Replacements in a nanobody against Funneliformis 13758_t:CDS:1

The target was 13758_t:CDS:1 from Funneliformis, possibly a single domain of the protein: MLEVIEVTDVPPNTPDPKILDKWTQTDVKNHFRNQFVSKMRRYNITHYELESFLSQKLIGRDLLYVTFDVTYSFGMSYGSARRIFEEIERLKLR

The starting binder was a 114-residue nanobody (VHH): QVQLVETGGGLVQPGGSLRLSCTASGFDKKDSMWTWYRQAPGKQRELVAVIFSSSGFTNYTDSVRGRFTISRDNTKNMVYLQMNSLKPEDTAVYYCNVNGDKSWGQGTQVTVSS

Computed backbone of the complex, before any changes:
């Protein structure tokens, strides 16, 4: 059964952004694909590298704990892993 | 406070097998990332294997892929590393870690020598 995922998971009648620890696999994929369009291509991250990361099927709670060396182990260049990890760290601080 | 205890190391001949265990105390999170690292003399600690509790996804450094298997007991705060076809270059102190925590155990020595 396909899961229906909202872009944000906020209470009714508030515009609060969806917090990372509630993100599903689909929320993670949507976020990073959007970042690829808006800025990760400018950092020279390839489509293959992005999809290598997303193929891990991590949910938001997994991202709370992932480290740089684990991110790098997903089969991308050091620079690409750094940029993806920096975005993960930025999400933790929201 | 997380405390980690690694066991199962020892002296083994090339081609042999060992099974390492890691027990965590002071840690009781449903969603977790468990890792095994190793540190050979004069080298920095390097990632060996990772398992994510939520997805069951595992990954390995290239030098151990196909020989080592990380696994977790879903009912316990324990992670294992099954090490097969051991080589002298696998000689190191092995450490586990959970969620990138700053706490480290004493590690367990694995020595592969003829």

The site comprised target residues Ser55 to Ile59, Arg61, Asp62, Tyr65 to Thr67, Asp69, Val70, Ser73 and Phe74, spread over helices and loops. Both chains were numbered sequentially, without an antibody numbering scheme. Structures were modelled in silico and binding outcomes predicted from the model's rating of the interface; nothing was measured.

In the starting complex, binder residues Met33, Leu47, Val50 and Phe52 converged on target Val70, with Met33 also reaching target Tyr65 and Val66. The binder's framework Tyr37 hydrogen-bonded to target Asp69, and its Asp31 formed a salt bridge with target Arg61. This nanobody was the first working design, meaning the best so far, on which each replacement was made and against which it was judged.

1. Binder Lys30 to Ser changed a CDR1 residue that had no stable contact with the target. The replacement was predicted to be neutral and was not kept. Serine found no partner either, which suggested that the long, positive side chain had contributed little.

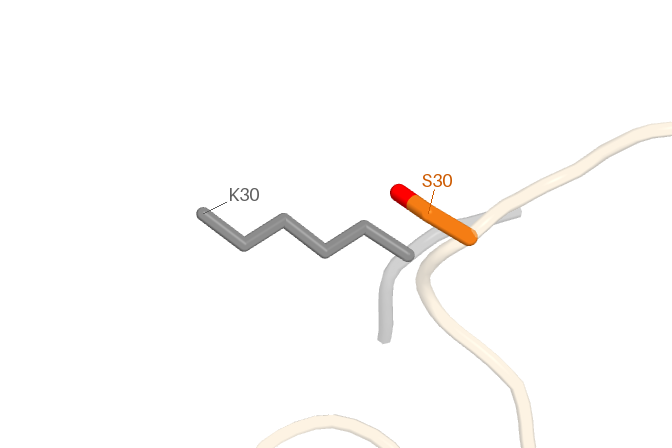
Binder Lys30 to Ser, with the old side chain gray and the new one orange; target residues, blue in close-ups, were too distant to draw. Only one of the repeated predictions is pictured each time, with dashes for its possible hydrogen bonds; the text counts only contacts that most of the models share.

2. In CDR1, binder Thr35, which only grazed target Val70, was changed to Val. Predicted binding stayed about the same, and threonine was retained. Valine made the same marginal contact. Exchanging a hydroxyl for a methyl adds hydrophobicity but no reach, probably leaving the packing much as it was.

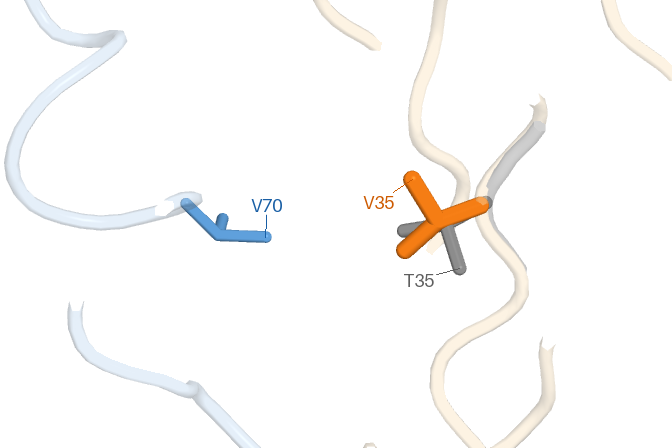
Binder Thr35 to Val, with target Val70.

3. Binder Lys29 to Gly removed a CDR1 side chain that made no lasting target contact. No appreciable effect on binding was predicted, so the working design stood. Glycine made no contact either, and both the lost charge and the added backbone freedom appeared to be tolerated.

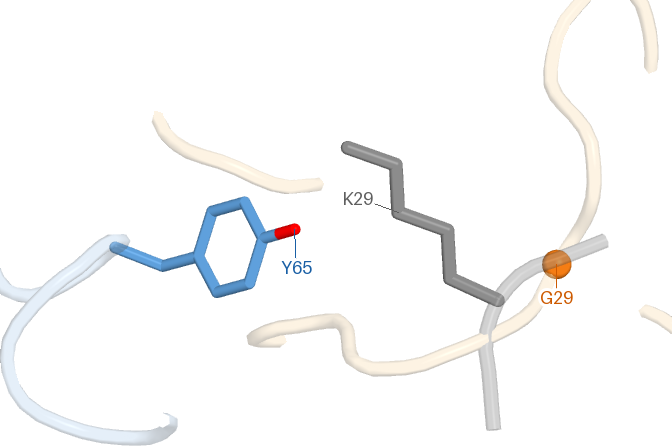
Binder Lys29 to Gly, with target Tyr65.

4. Binder Ser55 to Tyr put a large aromatic group at a CDR2 position that had no consistent target partner. This was predicted to be neutral and was set aside. The tyrosine lay against target Ile59, as did neighbouring binder Ser54. The added contacts brought no evident gain, perhaps because they were peripheral.

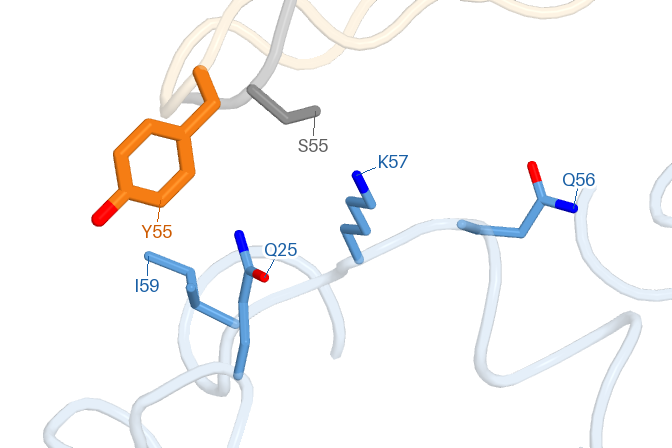
Binder Ser55 to Tyr, with target Gln25, Gln56, Lys57 and Ile59.

5. Binder Phe52 to Glu replaced a CDR2 ring that rested on target Leu58, Asp62 and Val70. The change was predicted to impair binding severely, and phenylalanine stayed. The variant could not be placed reliably on the target, so its contacts were unknown. A likely explanation was that glutamate gave up hydrophobic packing while bringing a negative charge close to target Asp62.

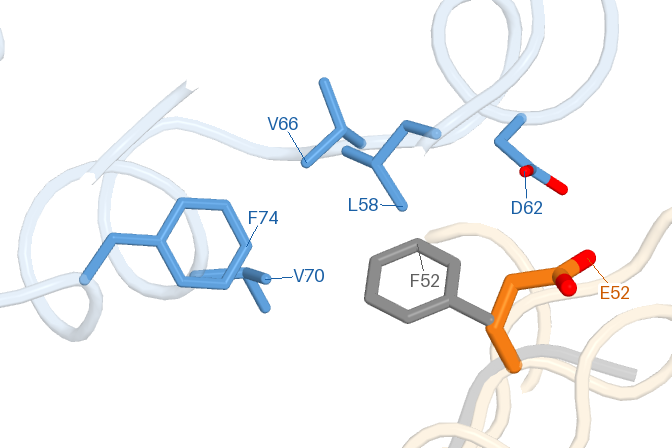
Binder Phe52 to Glu, overlaid on the earlier design's pose, with target Leu58, Asp62, Val66, Val70 and Phe74.

6. Binder Ser55 to Gly stripped the side chain from a CDR2 residue with no regular target contact. The prediction was for essentially unchanged binding, and the design was not adopted. Glycine did not engage the target, although binder Ser54 again settled against target Ile59. With serine, tyrosine and glycine faring alike, side-chain size seemed unimportant here.

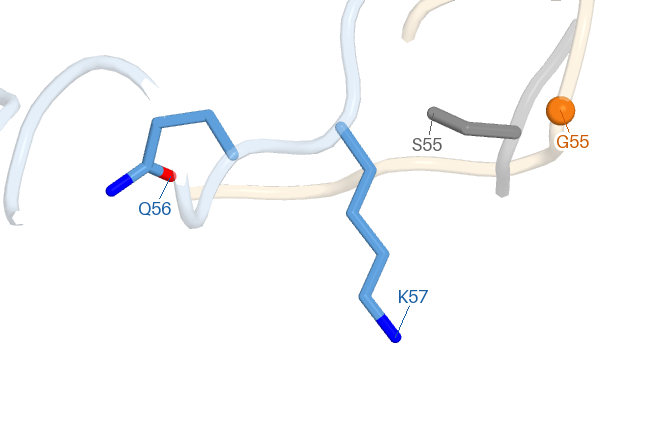
Binder Ser55 to Gly, with target Gln56 and Lys57.

7. Binder Asn59 to Gln lengthened a CDR2 amide that hydrogen-bonded to both the backbone and the side chain of target Ser73. The predicted effect was neutral, leaving asparagine in place. Glutamine instead hydrogen-bonded to target Gln56 and leaned on target Phe74, apparently trading one set of interactions for another of similar worth.

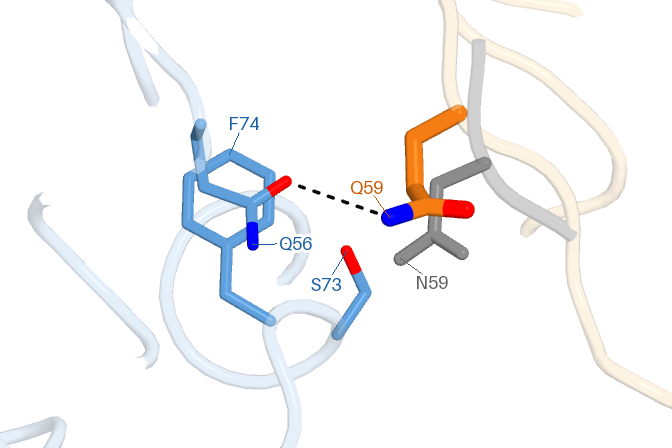
Binder Asn59 to Gln, with target Gln56, Ser73 and Phe74.

8. In CDR3, binder Asn99, which sat against target Tyr65, was changed to Phe. This replacement was predicted to be strongly deleterious and was discarded. No dependable binding arrangement emerged. Aromatic rings can stack favorably, but this position may have lacked the room for one or depended on asparagine's polar amide.

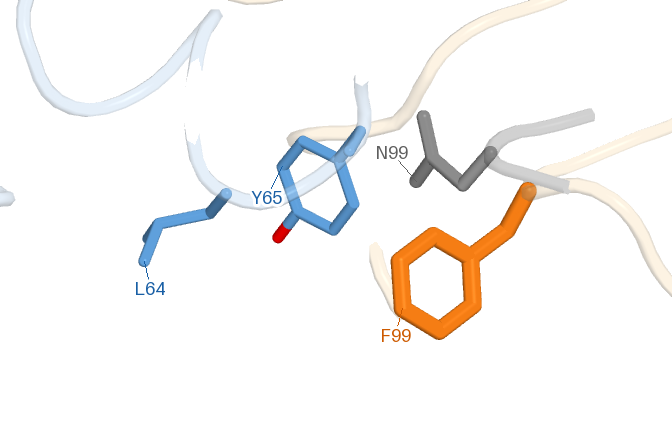
Binder Asn99 to Phe, with target Leu64 and Tyr65.

9. Binder Asn99 to Tyr exchanged the same amide beside target Tyr65 for a ring bearing a hydroxyl. Binding was predicted to be greatly impaired, and the working design was unchanged. The nanobody's placement was again uncertain. A polar group at the tip of a bulky ring apparently could not stand in for the short amide.

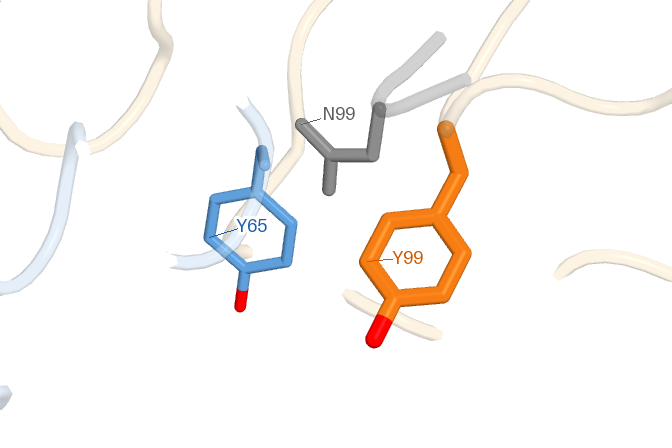
Binder Asn99 to Tyr, with target Tyr65.

10. Binder Phe57 to Tyr added a hydroxyl to a CDR2 ring that contacted target Gln56 and Phe74. It was predicted to make little difference to binding and was not carried forward. Tyrosine stayed against target Gln56, formed a hydrogen bond with it, and met target Leu58 in place of Phe74. The new bond may have done little more than replace bonds to water.

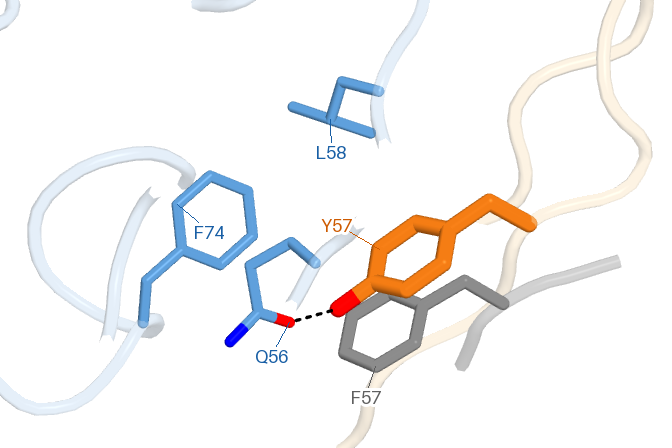
Binder Phe57 to Tyr, with target Gln56, Leu58 and Phe74.

11. Binder Asn99 to Val placed a compact, branched hydrophobe where the CDR3 amide had met target Tyr65. The replacement was predicted to be highly deleterious, so asparagine remained. The modelled complex was too uncertain to yield contacts. Since valine is close to asparagine in size, bulk alone could not explain all three losses at this position. Asparagine's polarity, or the loop shape it allowed, was the more plausible requirement.

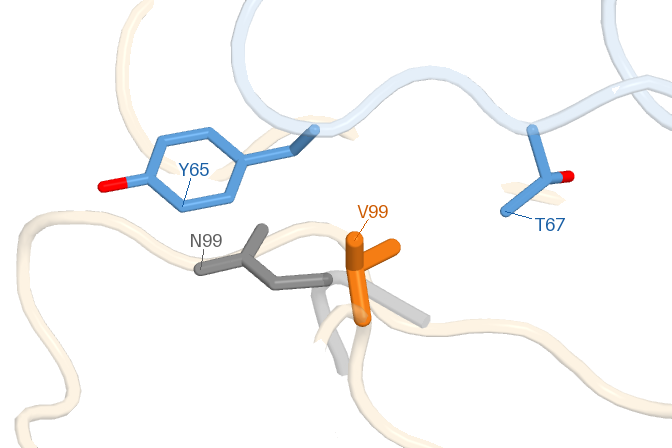
Binder Asn99 to Val, with target Tyr65 and Thr67.

12. Binder Gly100 to Ala added a methyl group to a CDR3 residue that just brushed target Thr67. This was predicted to improve binding, and the variant became the working design. Alanine itself made only glancing contact with target Tyr65 and Thr67. In CDR1, however, binder Asp28 gained a salt bridge to target Arg61, and binder Lys30 lay against that arginine and hydrogen-bonded to it through the backbone. Binder Phe57 lost its contact with target Phe74. Alanine restricts the backbone more than glycine does, so the benefit may have come indirectly, from a steadier CDR3 and a small shift in how the nanobody sat.

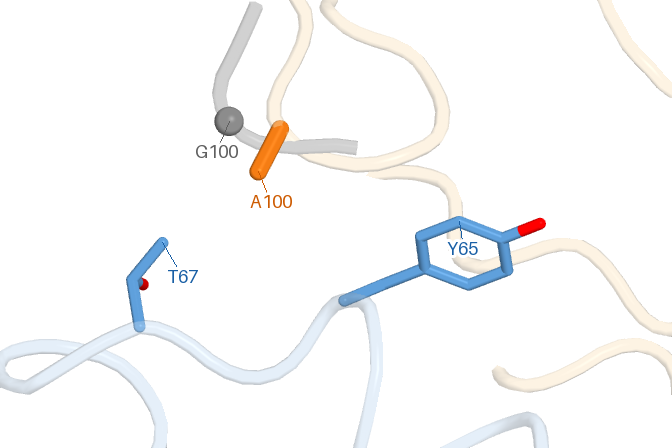
Binder Gly100 to Ala, with target Tyr65 and Thr67.

13. With Ala100 in place, binder Phe57 to Glu replaced a CDR2 ring that now rested only on target Gln56. A large improvement in binding was predicted, and this became the working design. Glutamate kept the contact with target Gln56 and added a salt bridge to target Lys57. Nearby, binder Asn59 gained a hydrogen bond to target Gln56 and packing against Ser73, while losing its bond to the Ser73 backbone. Charge pairing was the likely source of the gain, since neither phenylalanine nor tyrosine could offer the lysine a negative partner.

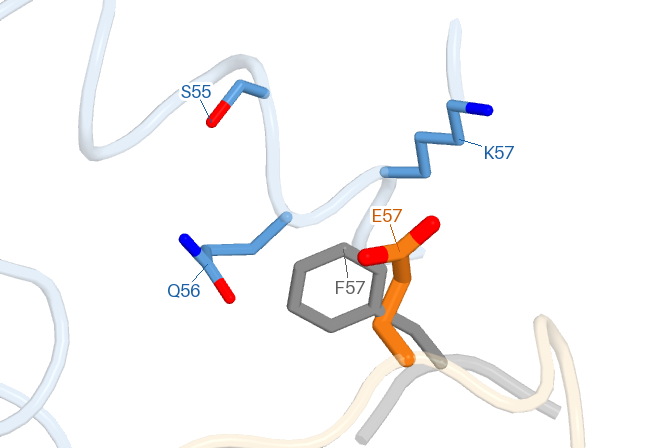
Binder Phe57 to Glu, with target Ser55, Gln56 and Lys57.

14. Binder Asp31 to Ala shortened a CDR1 residue that by then lay against target Ile59 and Arg61, without its original salt bridge. The replacement was predicted to be neutral and was not retained. Alanine had no persistent target contact, and the hydrogen bond from the binder's Lys30 backbone to target Arg61 disappeared. These interactions seemed dispensable, possibly because binder Asp28 still paired with the arginine.

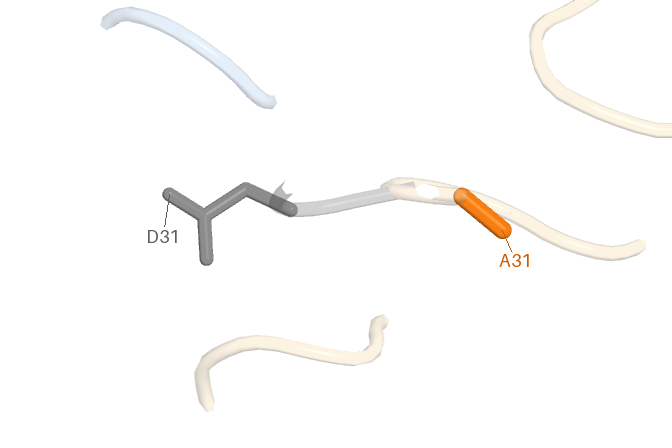
Binder Asp31 to Ala, with the old binder overlaid on the new pose and no target residue near enough to draw.

15. Binder Lys30 to Ser was made again, now that this CDR1 residue's backbone hydrogen-bonded to target Arg61. Predicted binding hardly moved, and lysine was kept. Serine only skimmed the arginine, a further suggestion that the backbone bond carried little weight.

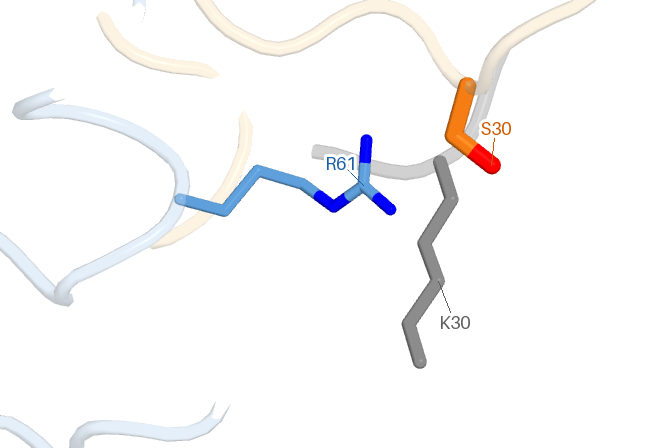
Binder Lys30 to Ser, with target Arg61.

16. Binder Asp31 to Ile substituted a branched hydrophobe for the CDR1 acid adjoining target Ile59 and Arg61. It was predicted neither to improve nor to impair binding appreciably, so the working design stood. Isoleucine formed no stable target contact, and the binder's Lys30 backbone lost its bond to target Arg61. Meanwhile, binder Ser55 gained a hydrogen bond to the backbone of target Gln56 and a contact with target Lys57. Gains and losses may have balanced, though the similar result with alanine suggested that position 31 simply mattered little.

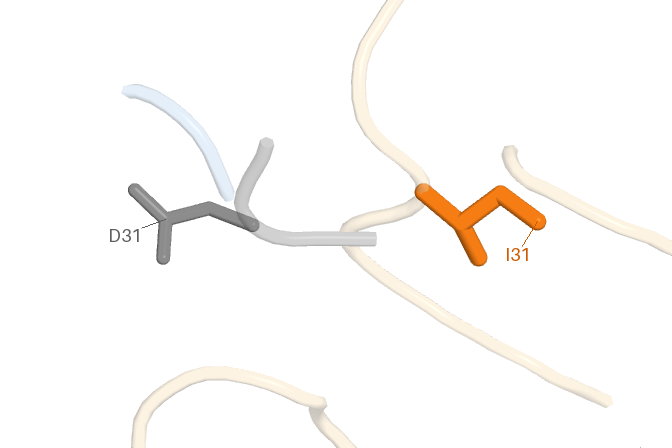
Binder Asp31 to Ile, with the old binder superimposed on the new pose and no target residue within drawing range.

The best design overall was design 13, which carried Gly100 to Ala and Phe57 to Glu: QVQLVETGGGLVQPGGSLRLSCTASGFDKKDSMWTWYRQAPGKQRELVAVIFSSSGETNYTDSVRGRFTISRDNTKNMVYLQMNSLKPEDTAVYYCNVNADKSWGQGTQVTVSS

It was predicted to bind far better than the starting nanobody, and its interface was modelled with confidence.

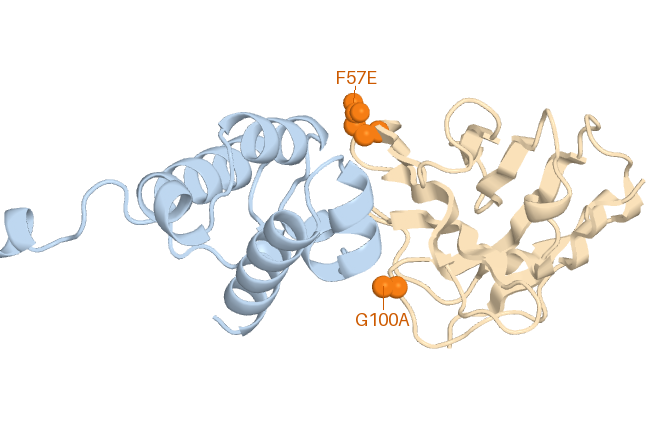
The whole final complex, with the target pale blue, the binder pale orange and the changed binder side chains, Glu57 and Ala100, as orange spheres.

Taken together, the predictions favored a hydrophobic centre bordered by well-matched polar groups. Binder Met33, Leu47 and Val50 covered target Val70, while binder Phe52 lay against target Leu58, Asp62, Val66 and Phe74. Of these four, only Phe52 was replaced, so the case for the others rested on contacts alone. Around them, binder Tyr37, Ser54 and Asn59 hydrogen-bonded to target Asp69, Asp62 and Gln56, respectively, and binder Asp28 paired with target Arg61.

The clearest predicted preferences in the binder were an aromatic ring at 52, an acid at 57 facing target Lys57, asparagine at 99 beside target Tyr65, and alanine over glycine at 100. The replacements tried at binder positions 29, 30, 31, 35, 55 and 59 made little difference, even when they added contacts. What the predictions disfavored was an acid in place of the ring at 52, or an aromatic or branched hydrophobic side chain in place of Asn99.